# An antibody Fv against a bacterial SCP-2 sterol transfer family protein

Target sequence: MSLQSFTEQVAKIASTATGLKGSVKFSFNEGVVFIDPTQQPYAVSNDNKDADCTISLSLDDAMKLLSGELNPVTAFMFGKLKVSGDTGIAMKIAQIIGK

Starting Fv: VH: EVQLQQSGAELVRPGASVKLSCTASGFRILLHIIHWVKQRPEQGLEWIGRISALVDITRYAPKFQDKATITADTSSNTAYLQLSSLTSEDTAVYYCTRIDPFGLISFQYWGQGTTLTVSS VL: DIQMTQTTSSLSASLGDRVTISCRASQDIYNSLNWYQQKPDGTVKLLIYYTSFLLSGVPSRFSGSGSGTDYSLTISNLEQEDIATYFCQQDFSALSTFGGGTKVEIK

Structure prediction before any mutation:
Amino acid sequence: MSLQSFTEQVAKIASTATGLKGSVKFSFNEGVVFIDPTQQPYAVSNDNKDADCTISLSLDDAMKLLSGELNPVTAFMFGKLKVSGDTGIAMKIAQIIGK
Amino acid sequence: EVQLQQSGAELVRPGASVKLSCTASGFRILLHIIHWVKQRPEQGLEWIGRISALVDITRYAPKFQDKATITADTSSNTAYLQLSSLTSEDTAVYYCTRIDPFGLISFQYWGQGTTLTVSS
Amino acid sequence: DIQMTQTTSSLSASLGDRVTISCRASQDIYNSLNWYQQKPDGTVKLLIYYTSFLLSGVPSRFSGSGSGTDYSLTISNLEQEDIATYFCQQDFSALSTFGGGTKVEIK
């Protein structure tokens, strides 16, 4: 699982997403995926900018979340996923995917 | 509104194959994980497996690994469950259900179920 | 595989009764436990997720509790519409499993 592959999947989600109230950064050892909601469709890049919400996890665990292999609550409880900044934005990501 | 519309009842003979469908409205199946669940008459629910069309990954419960094939067609917004080498043990109602990759809520949305009868 | 056990397969209760349905996991599932209602017509609905969180629109007479391996669903004031079969389900594991179900009837 590569950063490029994950970036491509995030871009698919972002292409139809609305309602995100601030920027989100997925942070991995390999780099970042940054989502800027001030544009339509949302801009997705690998630029390491400051974000309103940072979600830190491994790329392997990110793929497991996207495939349904890993429960996001379980990931948070066991420290596989960490959220910093505005945690309300992290909750909104799930709502955005619902449409 | 979110809906999962399943195909109609099927009556098939042993040894045949069948392909059941689950068409989504109100959301795109590309962005959600679709699960399939089996319920034999007067029995409980069994998880068959799931598909993430987003990452093109399927997973099956061990019992169904050689019985079931789950696919998705994002252009028609439809998921499929194919069952092979049918026997009387496959007589059941089959449900599709939805969860999203980052969602905090489990199987909130269920299809109406498809009744499969395998009879000689 | 994580086995989910509902030892009571059916129960009868009167309208207005407090009903408790038990569910036990074969290992700790860290509160990753959901409850579903299946009406006689086959309709399945999620009631409670993550042990105790009530889905929006579910009547407040439903509640969930538990931890570790032992979990329960409680109906505080049984109504006619609560005639159904109730299933627990764990989603801690990548291989989700359901309990065998508990059928609730009005006597």

None of these binders was made or assayed, and all structures and binding effects are predictions.

## CDR-H2 and the stretch from M63 to E69

The first variant combined H:R50->V and H:V55->Q (H: and L: mark the heavy and light chains, each numbered sequentially; target residues have no prefix). In CDR-H2, H:R50 hydrogen-bonded to the S67 backbone, touched G68 and formed a salt bridge with E69, while H:V55 rested on M63, L66 and S67. The variant was predicted to bind far more weakly and could not be placed reliably. Either the missing charge or the polar glutamine could have been responsible. The starting design remained the template.

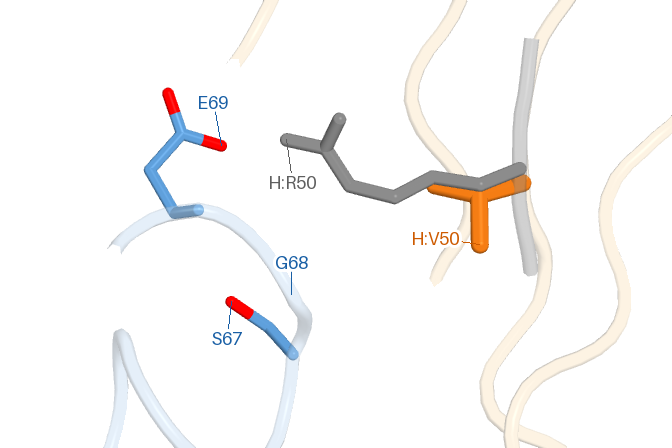
H:R50->V laid onto the template's pose near S67, G68 and E69, with the old side chain gray, the new one orange and target residues blue. Only one of the repeated predictions is pictured each time, with dashes for its possible hydrogen bonds; the description keeps to bonds found in a majority of the models.

Next came H:S52->L with H:G103->S. The serine hydrogen-bonded to the L66 backbone and touched S67; the CDR-H3 glycine grazed P72 and A94. By the score this pair was far inferior, with no trustworthy pose. Leucine cannot replace the hydroxyl's bond, and either larger residue may have lacked room.

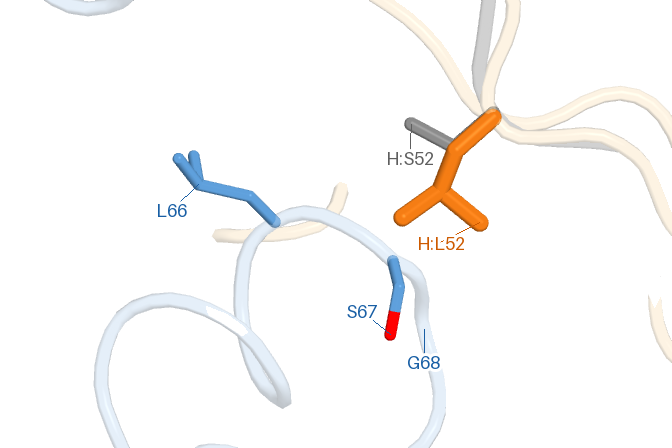
H:S52->L laid onto the template's pose beside L66, S67 and G68.

## The heavy-chain loops around L66 and I13

H:P101->I replaced a CDR-H3 proline that lay against L66. It was predicted to improve binding and became the template. Isoleucine kept that contact, although H:L54 lost L66 and H:F102 lost A94. A branched hydrophobic side chain or a freer backbone may have fitted better, but the contacts alone did not explain the gain.

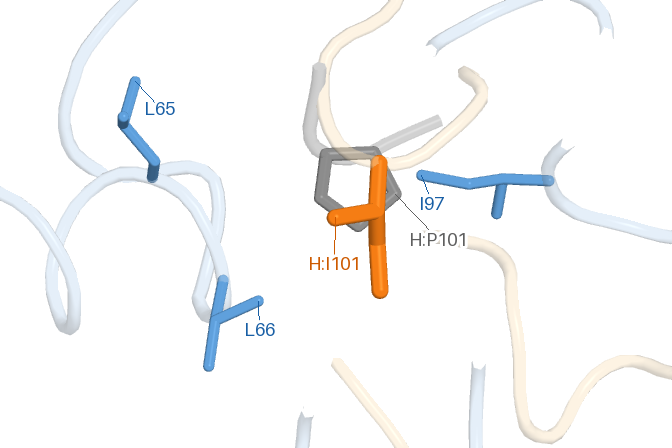
H:P101->I with L65, L66 and I97.

H:I101->Q then changed that same contact with L66, alongside H:R28->S in CDR-H1, where arginine only brushed T16 and K99. Predicted binding was much weaker. Neither new residue held a steady contact, though H:H32 gained backbone hydrogen bonds to G98 and K99. Losing nonpolar contact with L66 was a plausible cause, not separable from the loss of the arginine.

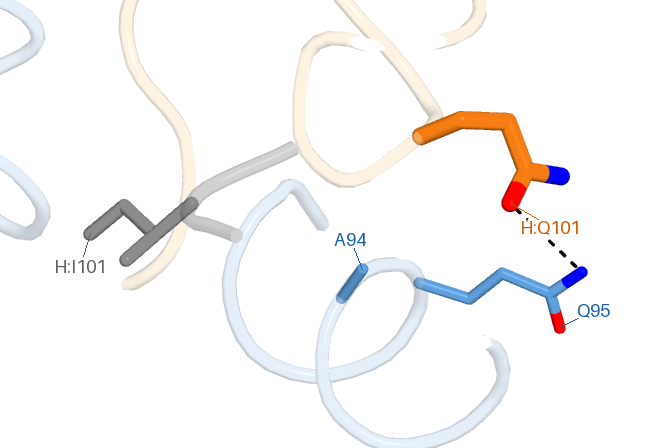
H:I101->Q near A94 and Q95, with the old binder laid onto the new pose.

H:L54->P altered the CDR-H2 leucine lying across Q9, K12 and I13 of the N-terminal helix. This was predicted to impair binding severely, and the docking became uncertain. Proline probably covered less of the helix and may have distorted the loop.

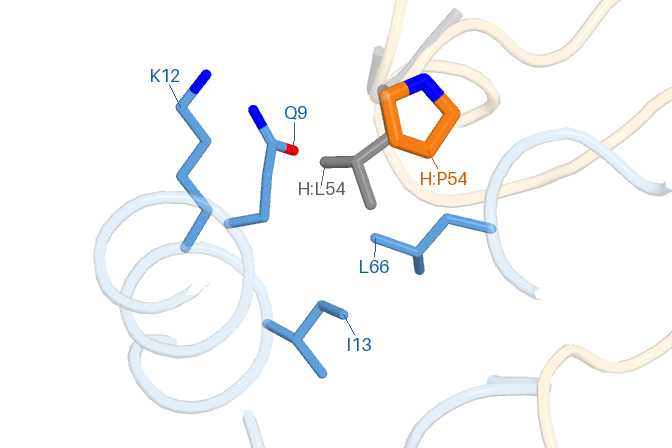
H:L54->P with Q9, K12, I13 and L66.

The following variant paired H:H32->F, at a CDR-H1 contact with G98, and H:V55->E, where valine now touched Q9, M63, L66 and S67. It was far inferior by the score and yielded no dependable complex. A carboxylate would sit poorly against M63 and L66, and phenylalanine lacks histidine's hydrogen-bonding groups; either might have mattered.

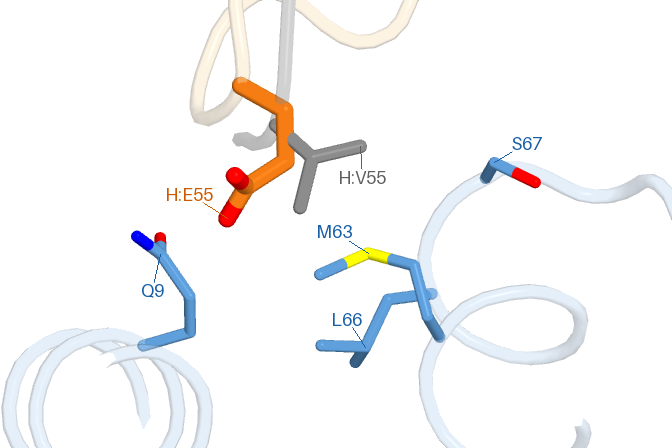
H:V55->E laid onto the template's pose among Q9, M63, L66 and S67.

H:V55->T changed the same valine, together with H:L31->Q, whose CDR-H1 leucine leaned on I13. The variant was predicted to bind more weakly. Threonine retained only L66, and glutamine merely skimmed I13, T16 and A17. H:L54 regained L66, but H:R50 lost its bond to the S67 backbone. Both mutations made hydrophobic contacts more polar, which likely loosened the fit.

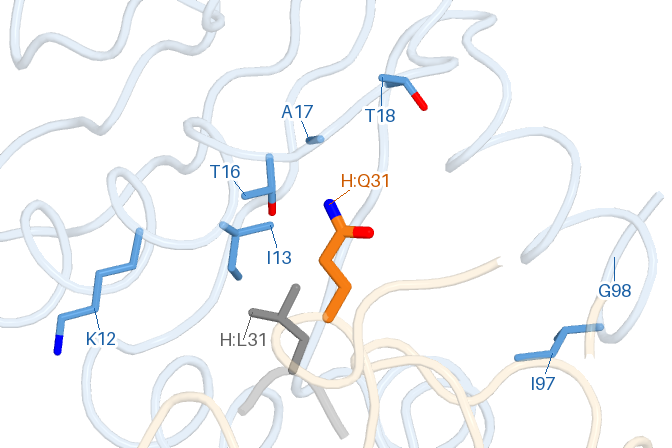
H:L31->Q with I13, T16, A17 and neighboring target residues.

H:L31->K and H:R50->K put lysines in place of the leucine on I13 and the arginine that bonded to E69 and the S67 and G68 backbones. Together they were predicted to impair binding greatly, leaving no credible pose. Lysine keeps arginine's charge but not its broad hydrogen-bonding group, and at H:31 it would bring charge close to I13 and K12.

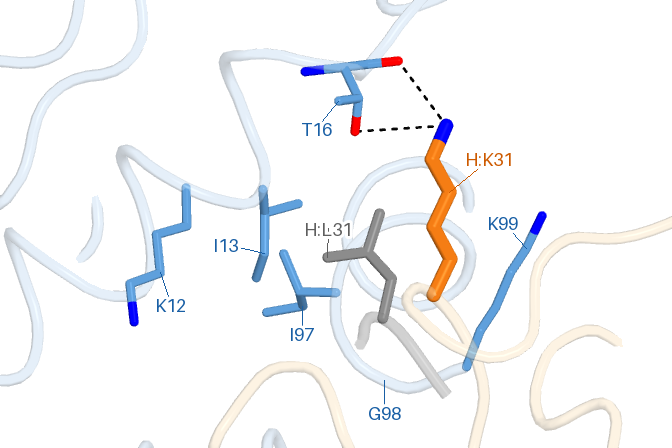
H:L31->K with K12, I13, T16 and the C-terminal I97 to K99.

## CDR-L1 and CDR-H2, from the E69–F78 face to the N-terminal helix

H:R59->V removed CDR-H2's other salt bridge to E69, while L:Y30->F took the hydroxyl from a CDR-L1 ring resting on F78. The result was far inferior by the score, and its binding mode was unresolved. The lost salt bridge seemed the likelier cause, though neither mutation was tried alone.

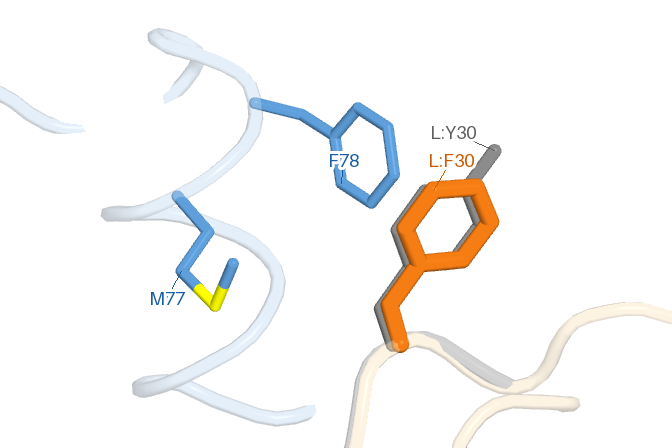
L:Y30->F beside M77 and F78.

H:L54->Y put an aromatic ring where leucine met Q9, K12 and I13. Much weaker binding was predicted, again without a reliable pose. The rigid ring may have been too bulky to follow the helix surface.

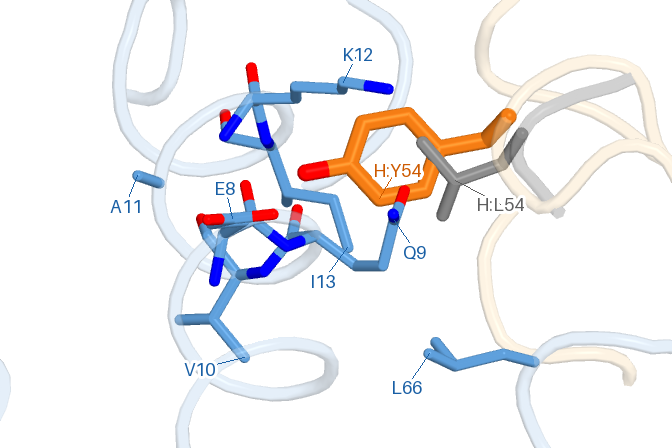
H:L54->Y laid onto the template's pose near Q9, K12, I13 and L66.

L:S32->M lengthened a CDR-L1 serine that hardly reached T74. This variant was predicted to bind more tightly and took over as the template. Methionine lay against N71, V73 and T74, while L:Y30 picked up M77 and H:H32 bonded to the G98 backbone. The flexible, nonpolar side chain probably filled space that serine had left open.

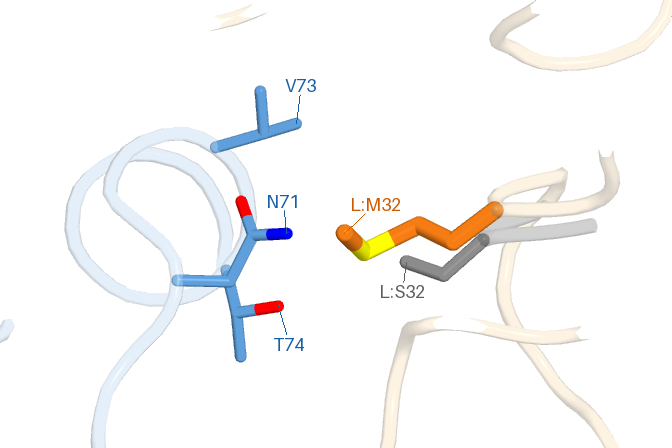
L:S32->M with N71, V73 and T74.

H:L54->F was tried on the new template, where the leucine touched Q9, K12, I13 and L66. It was predicted to impair binding sharply. Phenylalanine gained a backbone hydrogen bond with Q9 and kept all but K12. In CDR-H3, H:F102 regained A94, but H:D100 lost G98 and H:L104 lost M91 and A94, suggesting that the ring shifted the heavy chain. With proline and tyrosine also disfavored, this site seemed to select for leucine's shape beyond mere hydrophobicity.

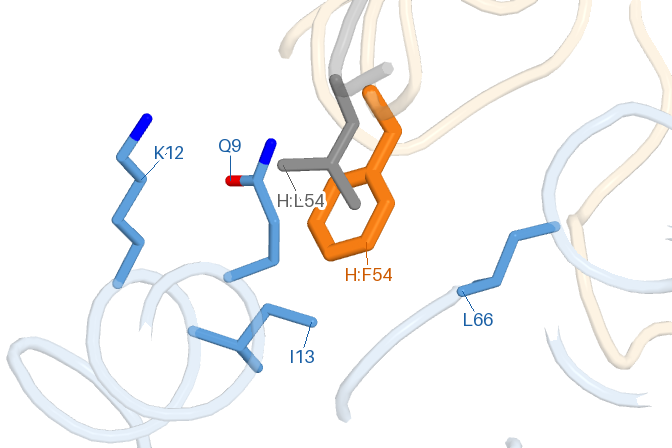
H:L54->F with Q9, K12, I13 and L66.

H:R50->Y replaced the arginine engaging S67, G68 and E69, this time with no accompanying mutation. The variant was predicted to bind far more weakly and found no convincing orientation. Taken with the valine and lysine variants, this suggested a need for arginine's combination of charge and hydrogen-bonding reach.

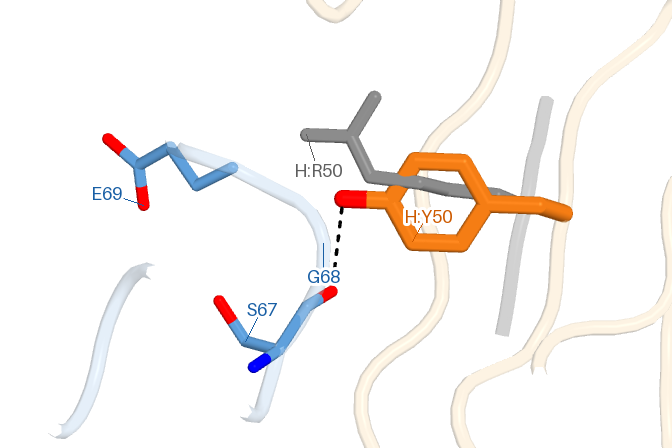
H:R50->Y with S67, G68 and E69.

## CDR-H3 and the C-terminal helix

H:D100->R reversed the charge of a CDR-H3 residue touching G98, and H:I29->V shortened a CDR-H1 residue with no steady target contact. The pair was superior by the score and was carried forward. Arginine hydrogen-bonded to the A94 and Q95 backbones and lay along Q95 and I97, while valine stayed clear of the target. H:F102 traded I97 for F26, and L:M32 lost T74. Carbonyls exposed at a helix's C-terminal end suit a positive donor, so arginine plausibly helped, although its effect was not isolated.

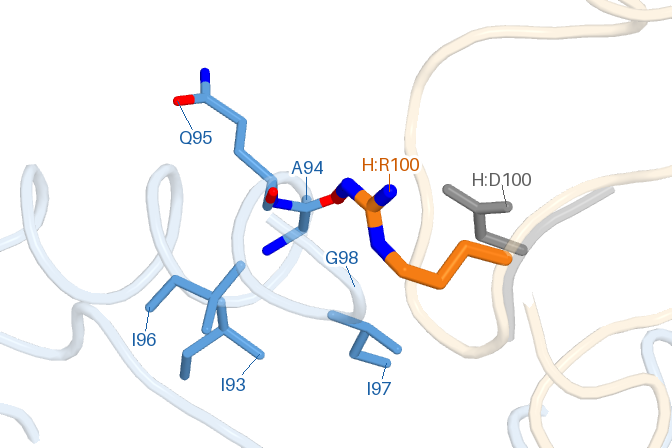
H:D100->R with the target segment from I93 to G98.

H:G103->F added a ring at the glycine that skirted P72 and A94. It was predicted to impair binding, so the template stood. Phenylalanine made no lasting contact. H:L104 gained V73 and L:M32 recovered T74, but H:R100 lost its Q95 hydrogen bond and I97 contact, and H:F102 left F26. As the earlier serine variant also allowed, the loop may have needed glycine's small size or flexibility.

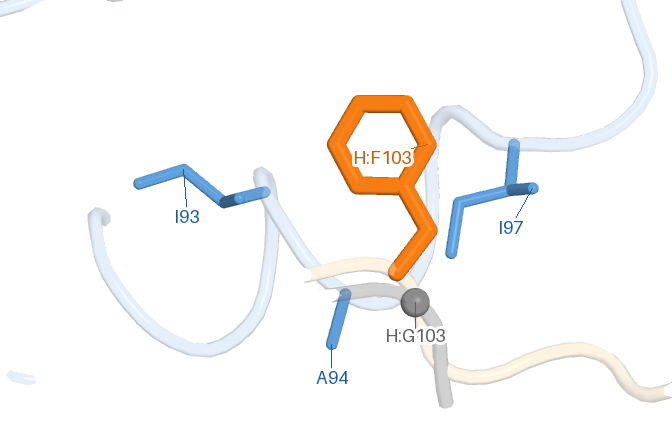
H:G103->F near I93, A94 and I97.

## The complex as a whole

The best design carried H:I29->V, H:D100->R, H:P101->I and L:S32->M. It was predicted to bind far more tightly than the starting Fv, with a confidently modelled interface.

Final Fv: VH: EVQLQQSGAELVRPGASVKLSCTASGFRVLLHIIHWVKQRPEQGLEWIGRISALVDITRYAPKFQDKATITADTSSNTAYLQLSSLTSEDTAVYYCTRIRIFGLISFQYWGQGTTLTVSS VL: DIQMTQTTSSLSASLGDRVTISCRASQDIYNMLNWYQQKPDGTVKLLIYYTSFLLSGVPSRFSGSGSGTDYSLTISNLEQEDIATYFCQQDFSALSTFGGGTKVEIK

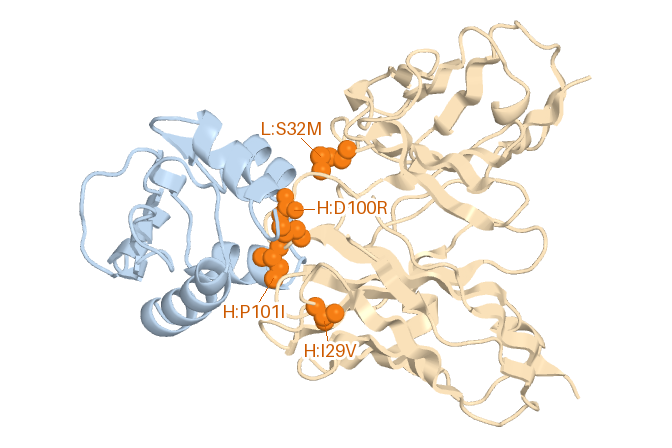
The final complex, with the target pale blue, the binder pale orange and side chains that differ from the start as orange spheres.

The predictions favored a polar anchor flanked by closely fitted hydrophobic side chains. At the anchor, H:R50 and H:R59 paired with E69, and the small H:S52 bonded to the L66 backbone. Aliphatic residues at H:31, H:54, H:55 and H:101 covered I13, M63 and L66, with aromatic H:F102 reaching F26 and H:L104 resting on P72, M91 and A94. Arginine at H:100 appeared to suit the A94 and Q95 backbones. On the light chain, methionine at L:32 met N71 and V73, while L:Y30, L:Y50 and L:F92 laid rings over V73, T74, M77 and F78.

Single mutations argued against proline or aromatics at H:54, tyrosine at H:50 and a bulky ring at H:103. Paired mutations argued, less conclusively, against polar or charged residues at H:31, H:55 and H:101, enlarging H:S52, or giving up either arginine at E69.